Substitutions in a minibinder against a Methanobacterium HIT domain-containing protein

The target is a HIT domain-containing protein from Methanobacterium.

Target sequence: MDCSYCKKLEKYDFGDFIMETTHWIIFLAPQQSNIGTCVVALNRHESDLSGLTREEWLDFGELVREMEETLKKCFDVTLFNWGSLMNASYLKETPDPHVHWHLIPRYDHAVEFEGLVFEDIYFGTMKPRPFRGLPDDVRREIINFIKANHPR

Starting binder sequence: MRKYTKKELQEIKLQIKNYLEFDPKGAAIIREKSGLPKGRIILDKYTPEQLVEIAEVIEKEIEKN

Predicted complex (target, then binder):
């Protein structure tokens, strides 16, 4: 694993490593009802967004541009929802929240990948969707496709 | 006699985590419709049977929408 901080993040269950920038680590999220859903985690421990440095914010801005371009190229994404949702850390007995962003591609059309069909049945709303875990080999193929289309 | 693998329980926990992250009413629904003790939802304190019950409640709630 080439990830500089991933071992420290294992307890958060962010998913499988895709790549990193200077300040952020990008994971393929466990939930893939919307194909390409990622978690973007800070590569140092910080509990609140207000604790980010200017450099971390600027790096995040470039990350957003690059990832949105990449995911549009890979999956023809219709729009993106971003959220920094920290409360799941409180599902653990000893909460230790760590700054991360959910990157959620949204689709007004069906996407086919590796013989599987992905539909965003609640497009236009924020309704919860059934959990869709994918087999390890499909997850690896998604990661490889993202990396192949990413500018870096 | 019912047994669950570590992988099965981890996937159930991820399912519950995903629901609670994105549904603002999720914790209240779980407390109302399951037999769980009152208080903060702490996934590591539940038996496998309790985790499965929570997941079934979630699945039914998602199907209603």
């Amino acid at each position: 694993m080439d990830c500089s901080y991933c071992k420290k993040l294992e307890k958060y269950d962010f998913g499988d490593f895709i790549m990193e920038t200077t300040h952020w680590i990008i994971f393929l999220a466990p939930q893939q009802s919307n194909i390409g859903t990622c978690v973007v985690a800070l590569n140092r421990h910080e509990s609140d967004l207000s604790g980010l440095t200017r450099e971390e914010w600027l790096d995040f801005g470039e990350l957003v541009r690059e990832m949105e371009e990449t995911l549009k190229k890979c999956f023809d994404v219709t729009l993106f929802n971003w959220g920094s949702l920290m409360n799941a850390s409180y599902l653990k007995e000893t909460p230790d929240p760590h700054v991360h962003w959910h990157l959620i591609p949204r689709y007004d059309h069906a996407v086919e990948f590796e013989g599987l069909v992905f539909e965003d049945i609640y497009f236009g709303t924020m309704k919860p969707r059934p959990f869709r875990g994918l087999p390890d080999d499909v997850r690896r193929e998604i990661i490889n496709f993202i990396k192949a289309n990413h500018p870096r | 006699m019912r047994k669950y693998t570590k992988k099965e329980l981890q996937e159930i926990k991820l399912q519950i985590k995903n629901y609670l992250e994105f549904d603002p009413k999720g914790a209240a629904i779980i407390r109302e419709k399951s037999g769980l003790p009152k208080g903060r939802i702490i996934l590591d304190k539940y038996t496998p049977e309790q985790l499965v019950e929570i997941a079934e409640v979630i699945e039914k709630e998602i199907e209603k929408n």

All structures and changes in binding described here are computed predictions, not experimental observations.

What happens when the starting binder receives L14→Y + I42→V?

Result: The modelled interaction gets weaker. In the binder's first helix, L14 rests against target D13, P30 and F131, while tyrosine keeps only P30 and F131. Binder Q10 also loses its hydrogen bond to target D13, and binder N18 its contact with target Q31. Loop residue 42 still meets target K92 and E93, so the bulky ring at 14 is the likelier cause.

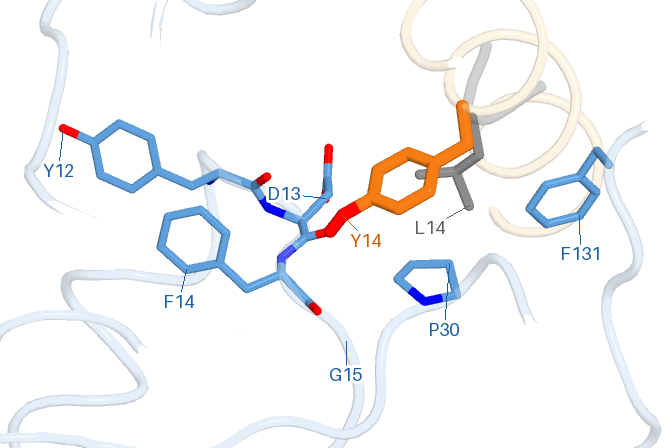
L14→Y near target D13, P30 and F131, with the old side chain gray, the new one orange and target residues blue. In every panel, a dashed line is a polar contact in that particular model; the text follows the consensus of the predictions, so the two can differ.

How does the starting design respond to E21→D + K45→A?

Result: It is predicted to bind much more weakly. Originally, binder E21 in the first helix grazes target L85, N87, A88 and H102, and binder loop residue K45 forms a salt bridge with target E93. Alanine cannot make that bridge and aspartate has less reach, but the variant has no reliable pose to show which matters.

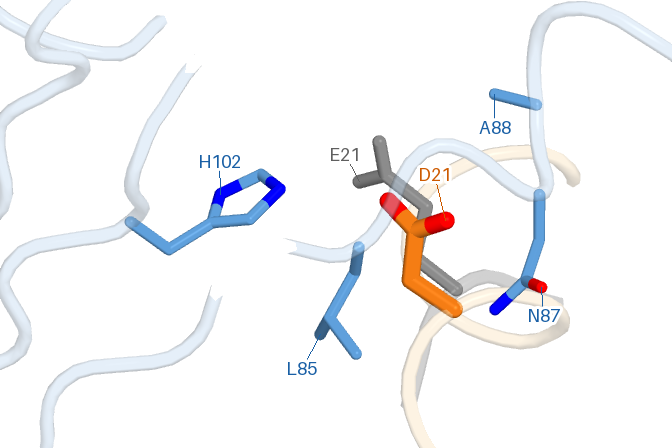
E21→D beside target L85, N87, A88 and H102.

What does L14→Y + I41→K do to the starting design?

Result: The predicted effect is strongly negative. Binder loop residue I41 originally lies against target L91, a hydrophobic pairing that lysine would suit poorly. This variant cannot be placed with confidence, whereas the earlier Y14 design could, which casts suspicion on the lysine.

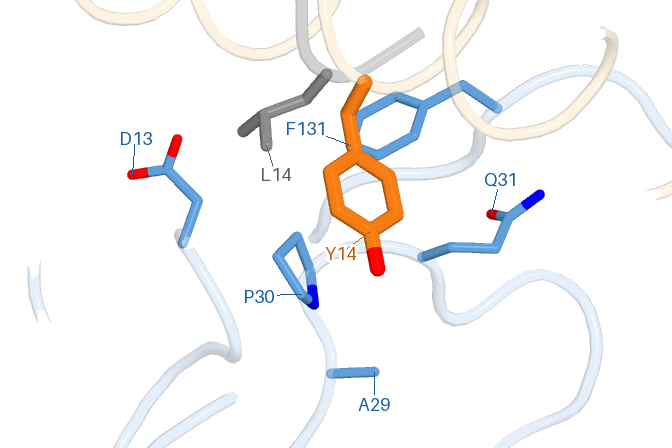
L14→Y among target D13, P30, Q31 and F131.

How does E11→Q + D44→G compare with the start?

Result: The pair is predicted to impair binding severely, leaving no dependable pose. Beforehand, binder E11 in the first helix contacts target F131, and binder D44 only brushes target L91. These modest contacts do not explain so large a loss, though glycine may loosen the loop around position 44.

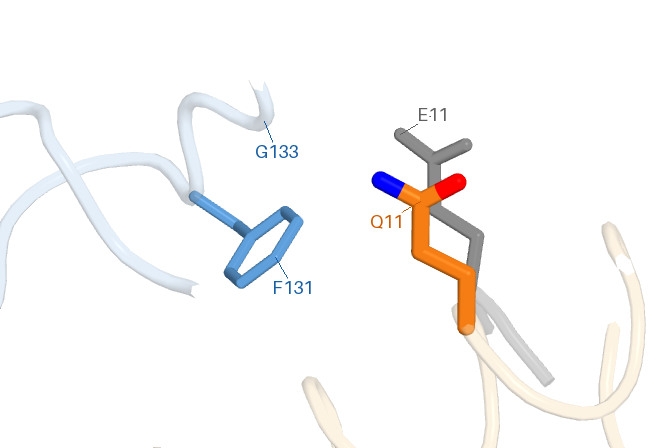
E11→Q near target F131 and G133, with the variant laid onto the earlier design's pose.

What follows from L14→M + R40→H + I42→D in the starting binder?

Result: The modelled interaction gets far weaker, and the binder's placement becomes uncertain. In the original binder loop, R40 hydrogen-bonds to the backbone of target Y90, K92 and E93, which the shorter histidine may not reach. Aspartate at 42 would put a negative charge where isoleucine touches target K92 and the acidic E93. Methionine also changes the side chain facing target P30 and F131, so the blame cannot be assigned.

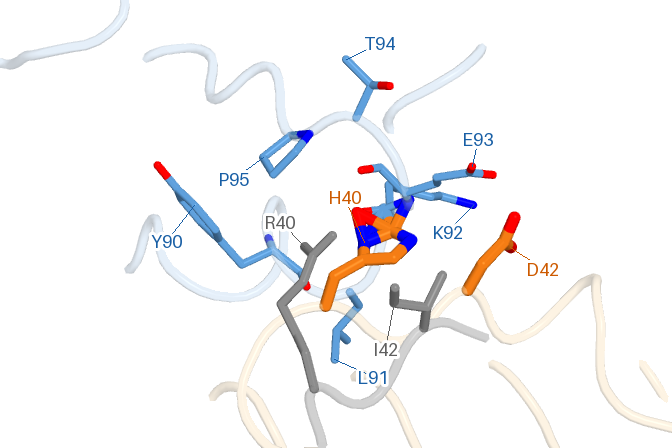
R40→H + I42→D alongside the target stretch from Y90 to P95.

How does the starting design fare with Q15→Y + I62→R?

Result: These substitutions are predicted to be very harmful. Binder Q15 in the first helix originally meets target F131, while binder I62 in the third helix touches target P130 and hydrogen-bonds through its backbone to target Y122. Larger side chains may crowd this surface, although no trustworthy pose is available to check.

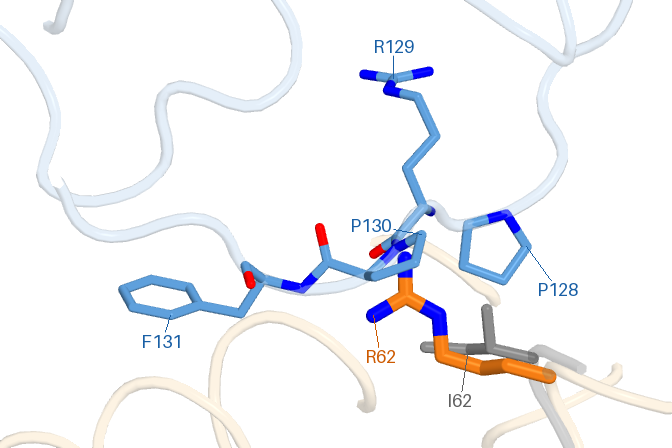
I62→R near target P128, R129, P130 and F131, with the variant overlaid on the earlier design's pose.

What is the effect of L20→Q + L43→V + I62→L on the start?

Result: Much weaker binding is predicted, with no settled arrangement of the complex. Binder L20 in the first helix and L43 in the loop both originally press against target L91, and L43 shares a backbone hydrogen bond with it. Polar glutamine and shorter valine plausibly erode this hydrophobic cover, though reshaping residue 62 beside target P130 may contribute.

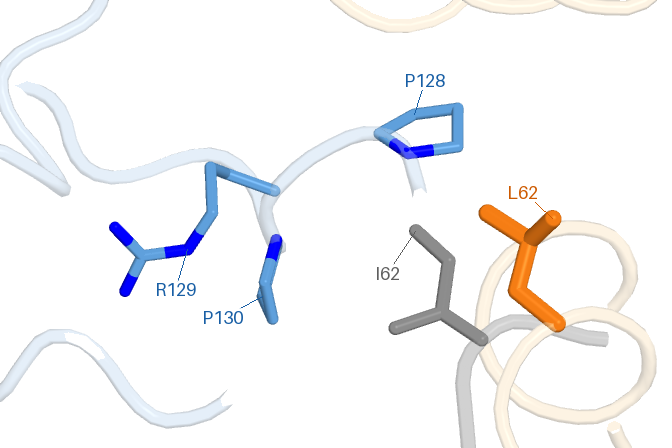
I62→L next to target P128, R129 and P130.

Where does E21→Y + R40→H + K45→H leave the starting binder?

Result: It is predicted to bind far more weakly, and its pose is unresolved. Histidine is short and mostly uncharged, so it probably replaces neither the hydrogen bonds from R40 to the target backbone nor the salt bridge from K45 to target E93. Tyrosine may also be too large for the space by target L85 and H102.

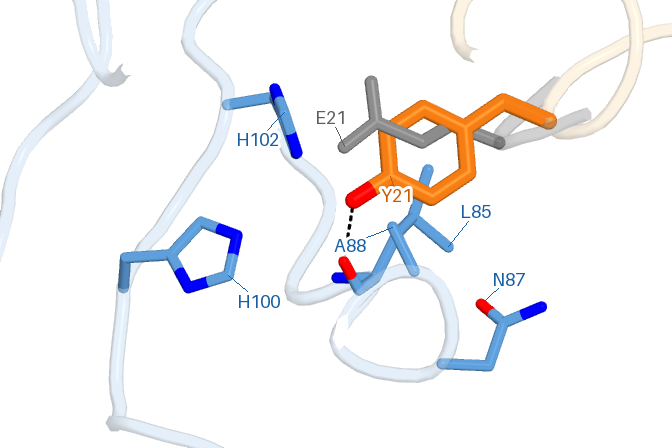
E21→Y facing target L85, N87, A88, H100 and H102.

What if the starting design takes N18→V + Y19→L?

Result: The predicted effect is large and negative. In the original first helix, N18 contacts target Q31 and F131, and Y19 lies against target P128. The variant yields no credible pose. Aromatic rings pair well with proline, and valine is both nonpolar and a poor helix former, so either substitution could be costly.

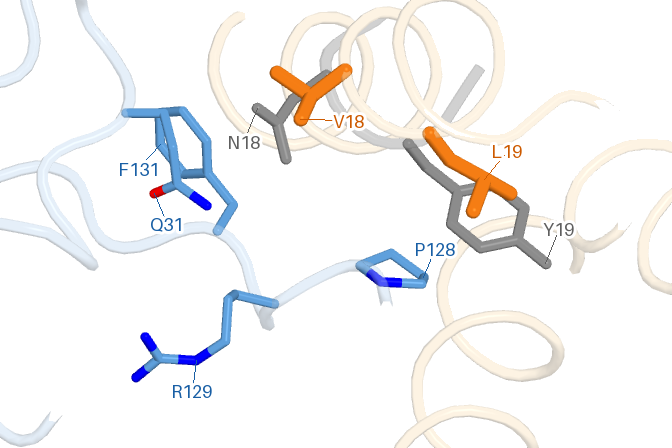
N18→V + Y19→L near target Q31, P128, R129 and F131.

What if the starting design takes N18→Y + D23→S?

Result: The modelled interaction gets stronger, and this becomes the best design so far. Binder Y18 keeps target Q31 and F131 and adds P30, a surface that plausibly suits a ring. In the binder loop, S23 only skims target P128, against which D23 had rested. Binder E21 gains hydrogen bonds to the backbone of target N87 and A88, while binder L14 loses target D13. The gain cannot be divided between the substitutions, and both are carried forward.

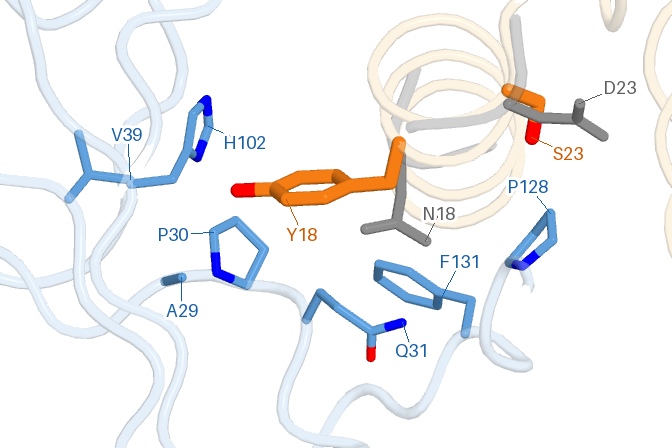
N18→Y + D23→S with target P30, Q31, H102, P128 and F131.

How does Q15→F + Y18→N affect the best design so far?

Result: It is predicted to impair binding greatly, and the binder has no clear position. Restoring asparagine removes the ring that reaches target P30, while phenylalanine adds bulk beside target F131. Since the starting binder docks with N18, the reversal alone seems an incomplete explanation.

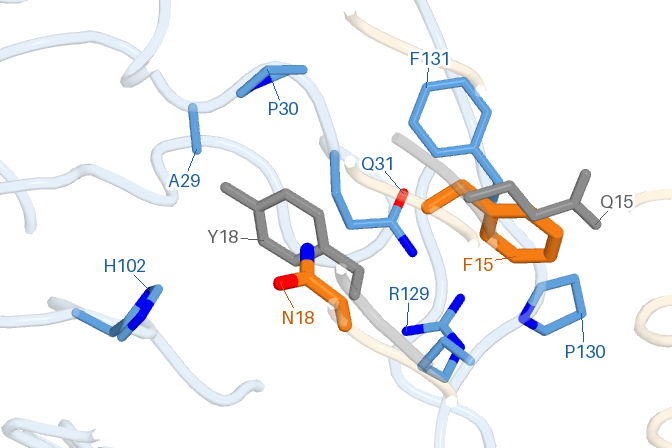
Q15→F + Y18→N near target P30, Q31, R129 and F131.

What does K7→V + Q10→E + E21→H do to the best design so far?

Result: The modelled interaction gets much weaker. All three sites in the first helix lose polar contacts. V7 cannot keep the salt bridge from K7 to target D136, and E10 loses the hydrogen bond to target D13, perhaps through charge repulsion. H21 sits against target L85, A88 and H102 but lacks glutamate's hydrogen bonds to the backbone of target N87 and A88.

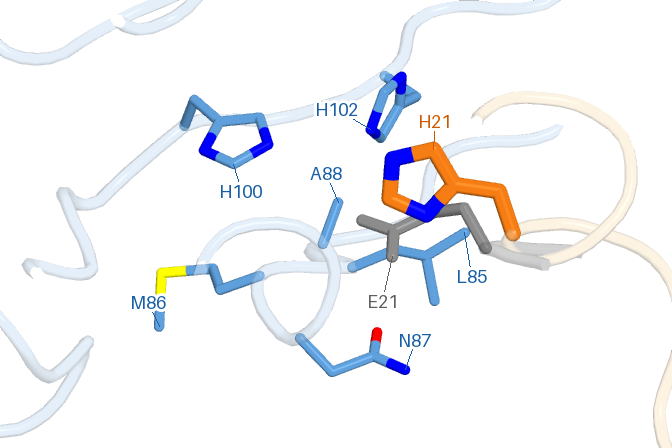
E21→H among target L85, M86, N87, A88 and H102.

How does I41→F + I62→V compare with the best design so far?

Result: The pair is predicted to be harmless but brings no clear gain, so it is not kept. Binder F41 only grazes target Y90 and L91, where isoleucine sat against L91, and binder I42 loses target K92. Binder V62 retains target P130 and makes a backbone hydrogen bond to target Y122. Small gains and losses may cancel.

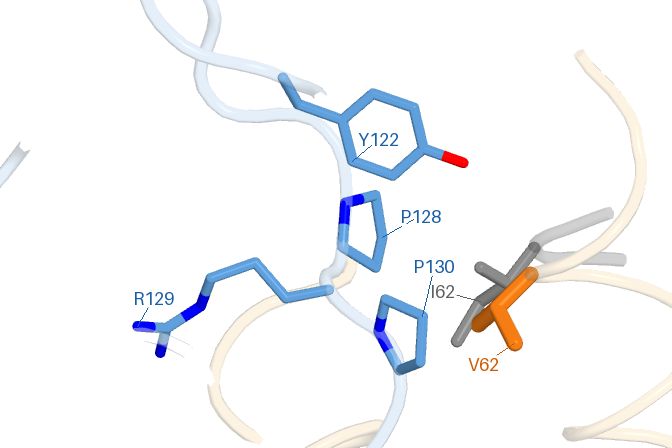
I62→V beside target Y122, P128, R129 and P130.

What comes of E21→D + F22→L in the best design so far?

Result: Binding is predicted to be far weaker, with no reliable docking. Binder F22 in the first helix had nestled against target L85, H102 and I104, a patch leucine may fill less well. Aspartate may fall short of the backbone of target N87 and A88. Both designs containing D21 fare badly, but neither tests it alone.

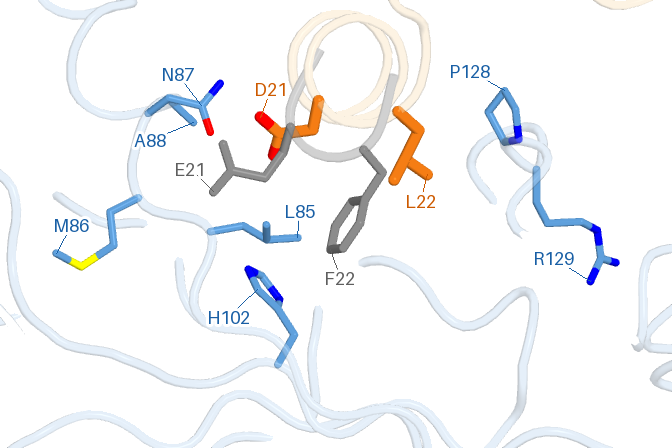
E21→D + F22→L near target L85, N87, A88 and H102.

How does the best design so far respond to F22→Y + I62→V?

Result: The predicted effect is sharply negative, and the pose becomes doubtful. V62 keeps its contact with target P130 in the earlier neutral design, so tyrosine is the stronger suspect. Its hydroxyl may lack room or a partner among target L85, H102 and I104.

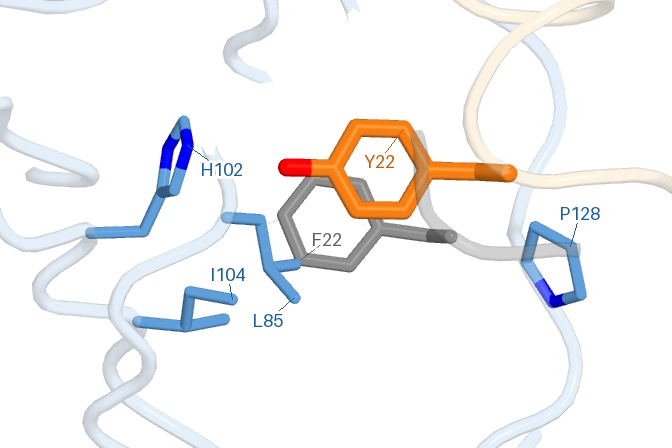
F22→Y with target L85, H102, I104 and P128.

What happens to the best design so far with K7→H + L14→E + Y18→Q?

Result: The combination is predicted to be highly harmful, and no convincing complex emerges. Histidine probably weakens the pairing with target D136, and glutamate puts a charge where leucine covered target P30 and F131, close to the acidic target D13. Glutamine removes the ring lying on target P30, Q31 and F131. Any of these could contribute.

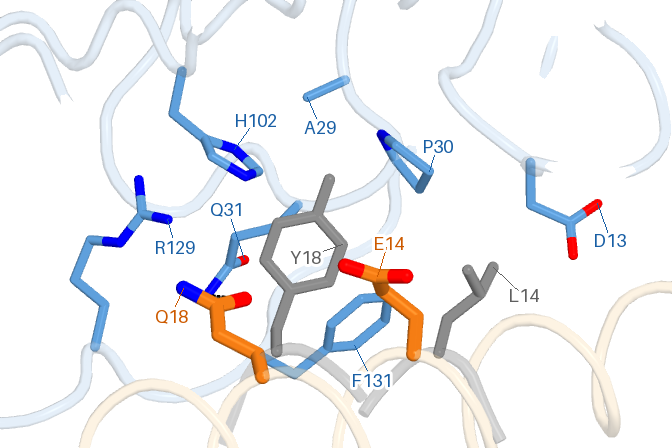
L14→E + Y18→Q near target D13, P30, Q31 and F131.

What happens to the best design so far with Y18→D + S34→L + V52→A?

Result: It is predicted to bind more tightly, and all three substitutions are kept. Binder D18 gives up target P30 but still touches target Q31 and F131, adding a hydrogen bond to Q31 and a salt bridge with target R129. Binder L14 regains target D13, while binder K45 loses its packing against target E93. L34 and A52, in the binder's second and third helices, make no lasting target contact, nor did their predecessors. The charge pair is an appealing explanation, but effects on the binder's fold cannot be excluded.

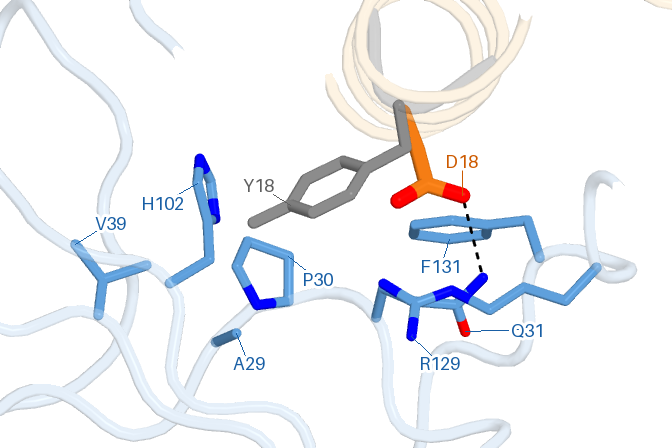
Y18→D among target P30, Q31, R129 and F131.

The best design overall carries N18→D + D23→S + S34→L + V52→A relative to the start. It is predicted to bind much more tightly than the starting binder, with a confidently modelled interface.

Final binder sequence: MRKYTKKELQEIKLQIKDYLEFSPKGAAIIREKLGLPKGRIILDKYTPEQLAEIAEVIEKEIEKN

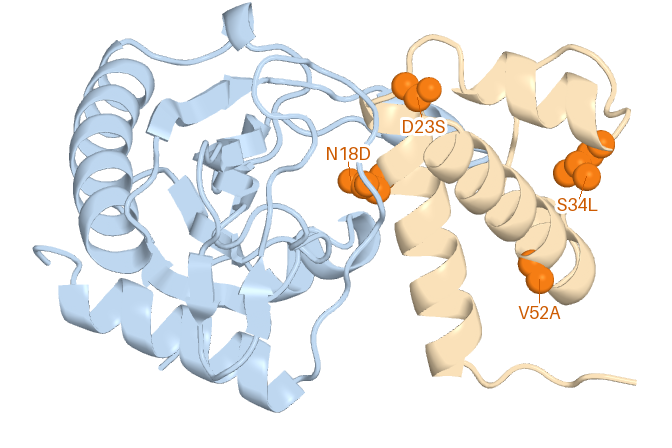
The whole final complex, with the target pale blue, the binder pale orange and side chains that differ from the start as orange spheres.

The predictions favor a first helix that combines hydrophobic packing with well-placed polar groups. Binder L14 covers target P30 and F131, binder Q15 and Y19 meet target F131 and P128 respectively, and binder F22 fits against target L85, H102 and I104. Position 18 can use a ring against target P30 or, as in the best design, an aspartate paired with target Q31 and R129. Neutral Q10 suits target D13, binder K17 bonds to the backbone of target Y12, and glutamate at 21 reaches the backbone of target M86, N87 and A88.

Around target L91, the predictions favor hydrophobic side chains at binder positions 20, 41 and 43, with binder R40 bonding to the nearby target backbone. Isoleucine or valine at 62 suits target P130. Designs fare poorly when they put acids at 10 or 14 near target D13, tyrosine at 14, or polar groups around target L91, and when they replace binder K7, E21, F22, R40 or K45. Because every design changes several residues together, these preferences remain inferences about individual positions.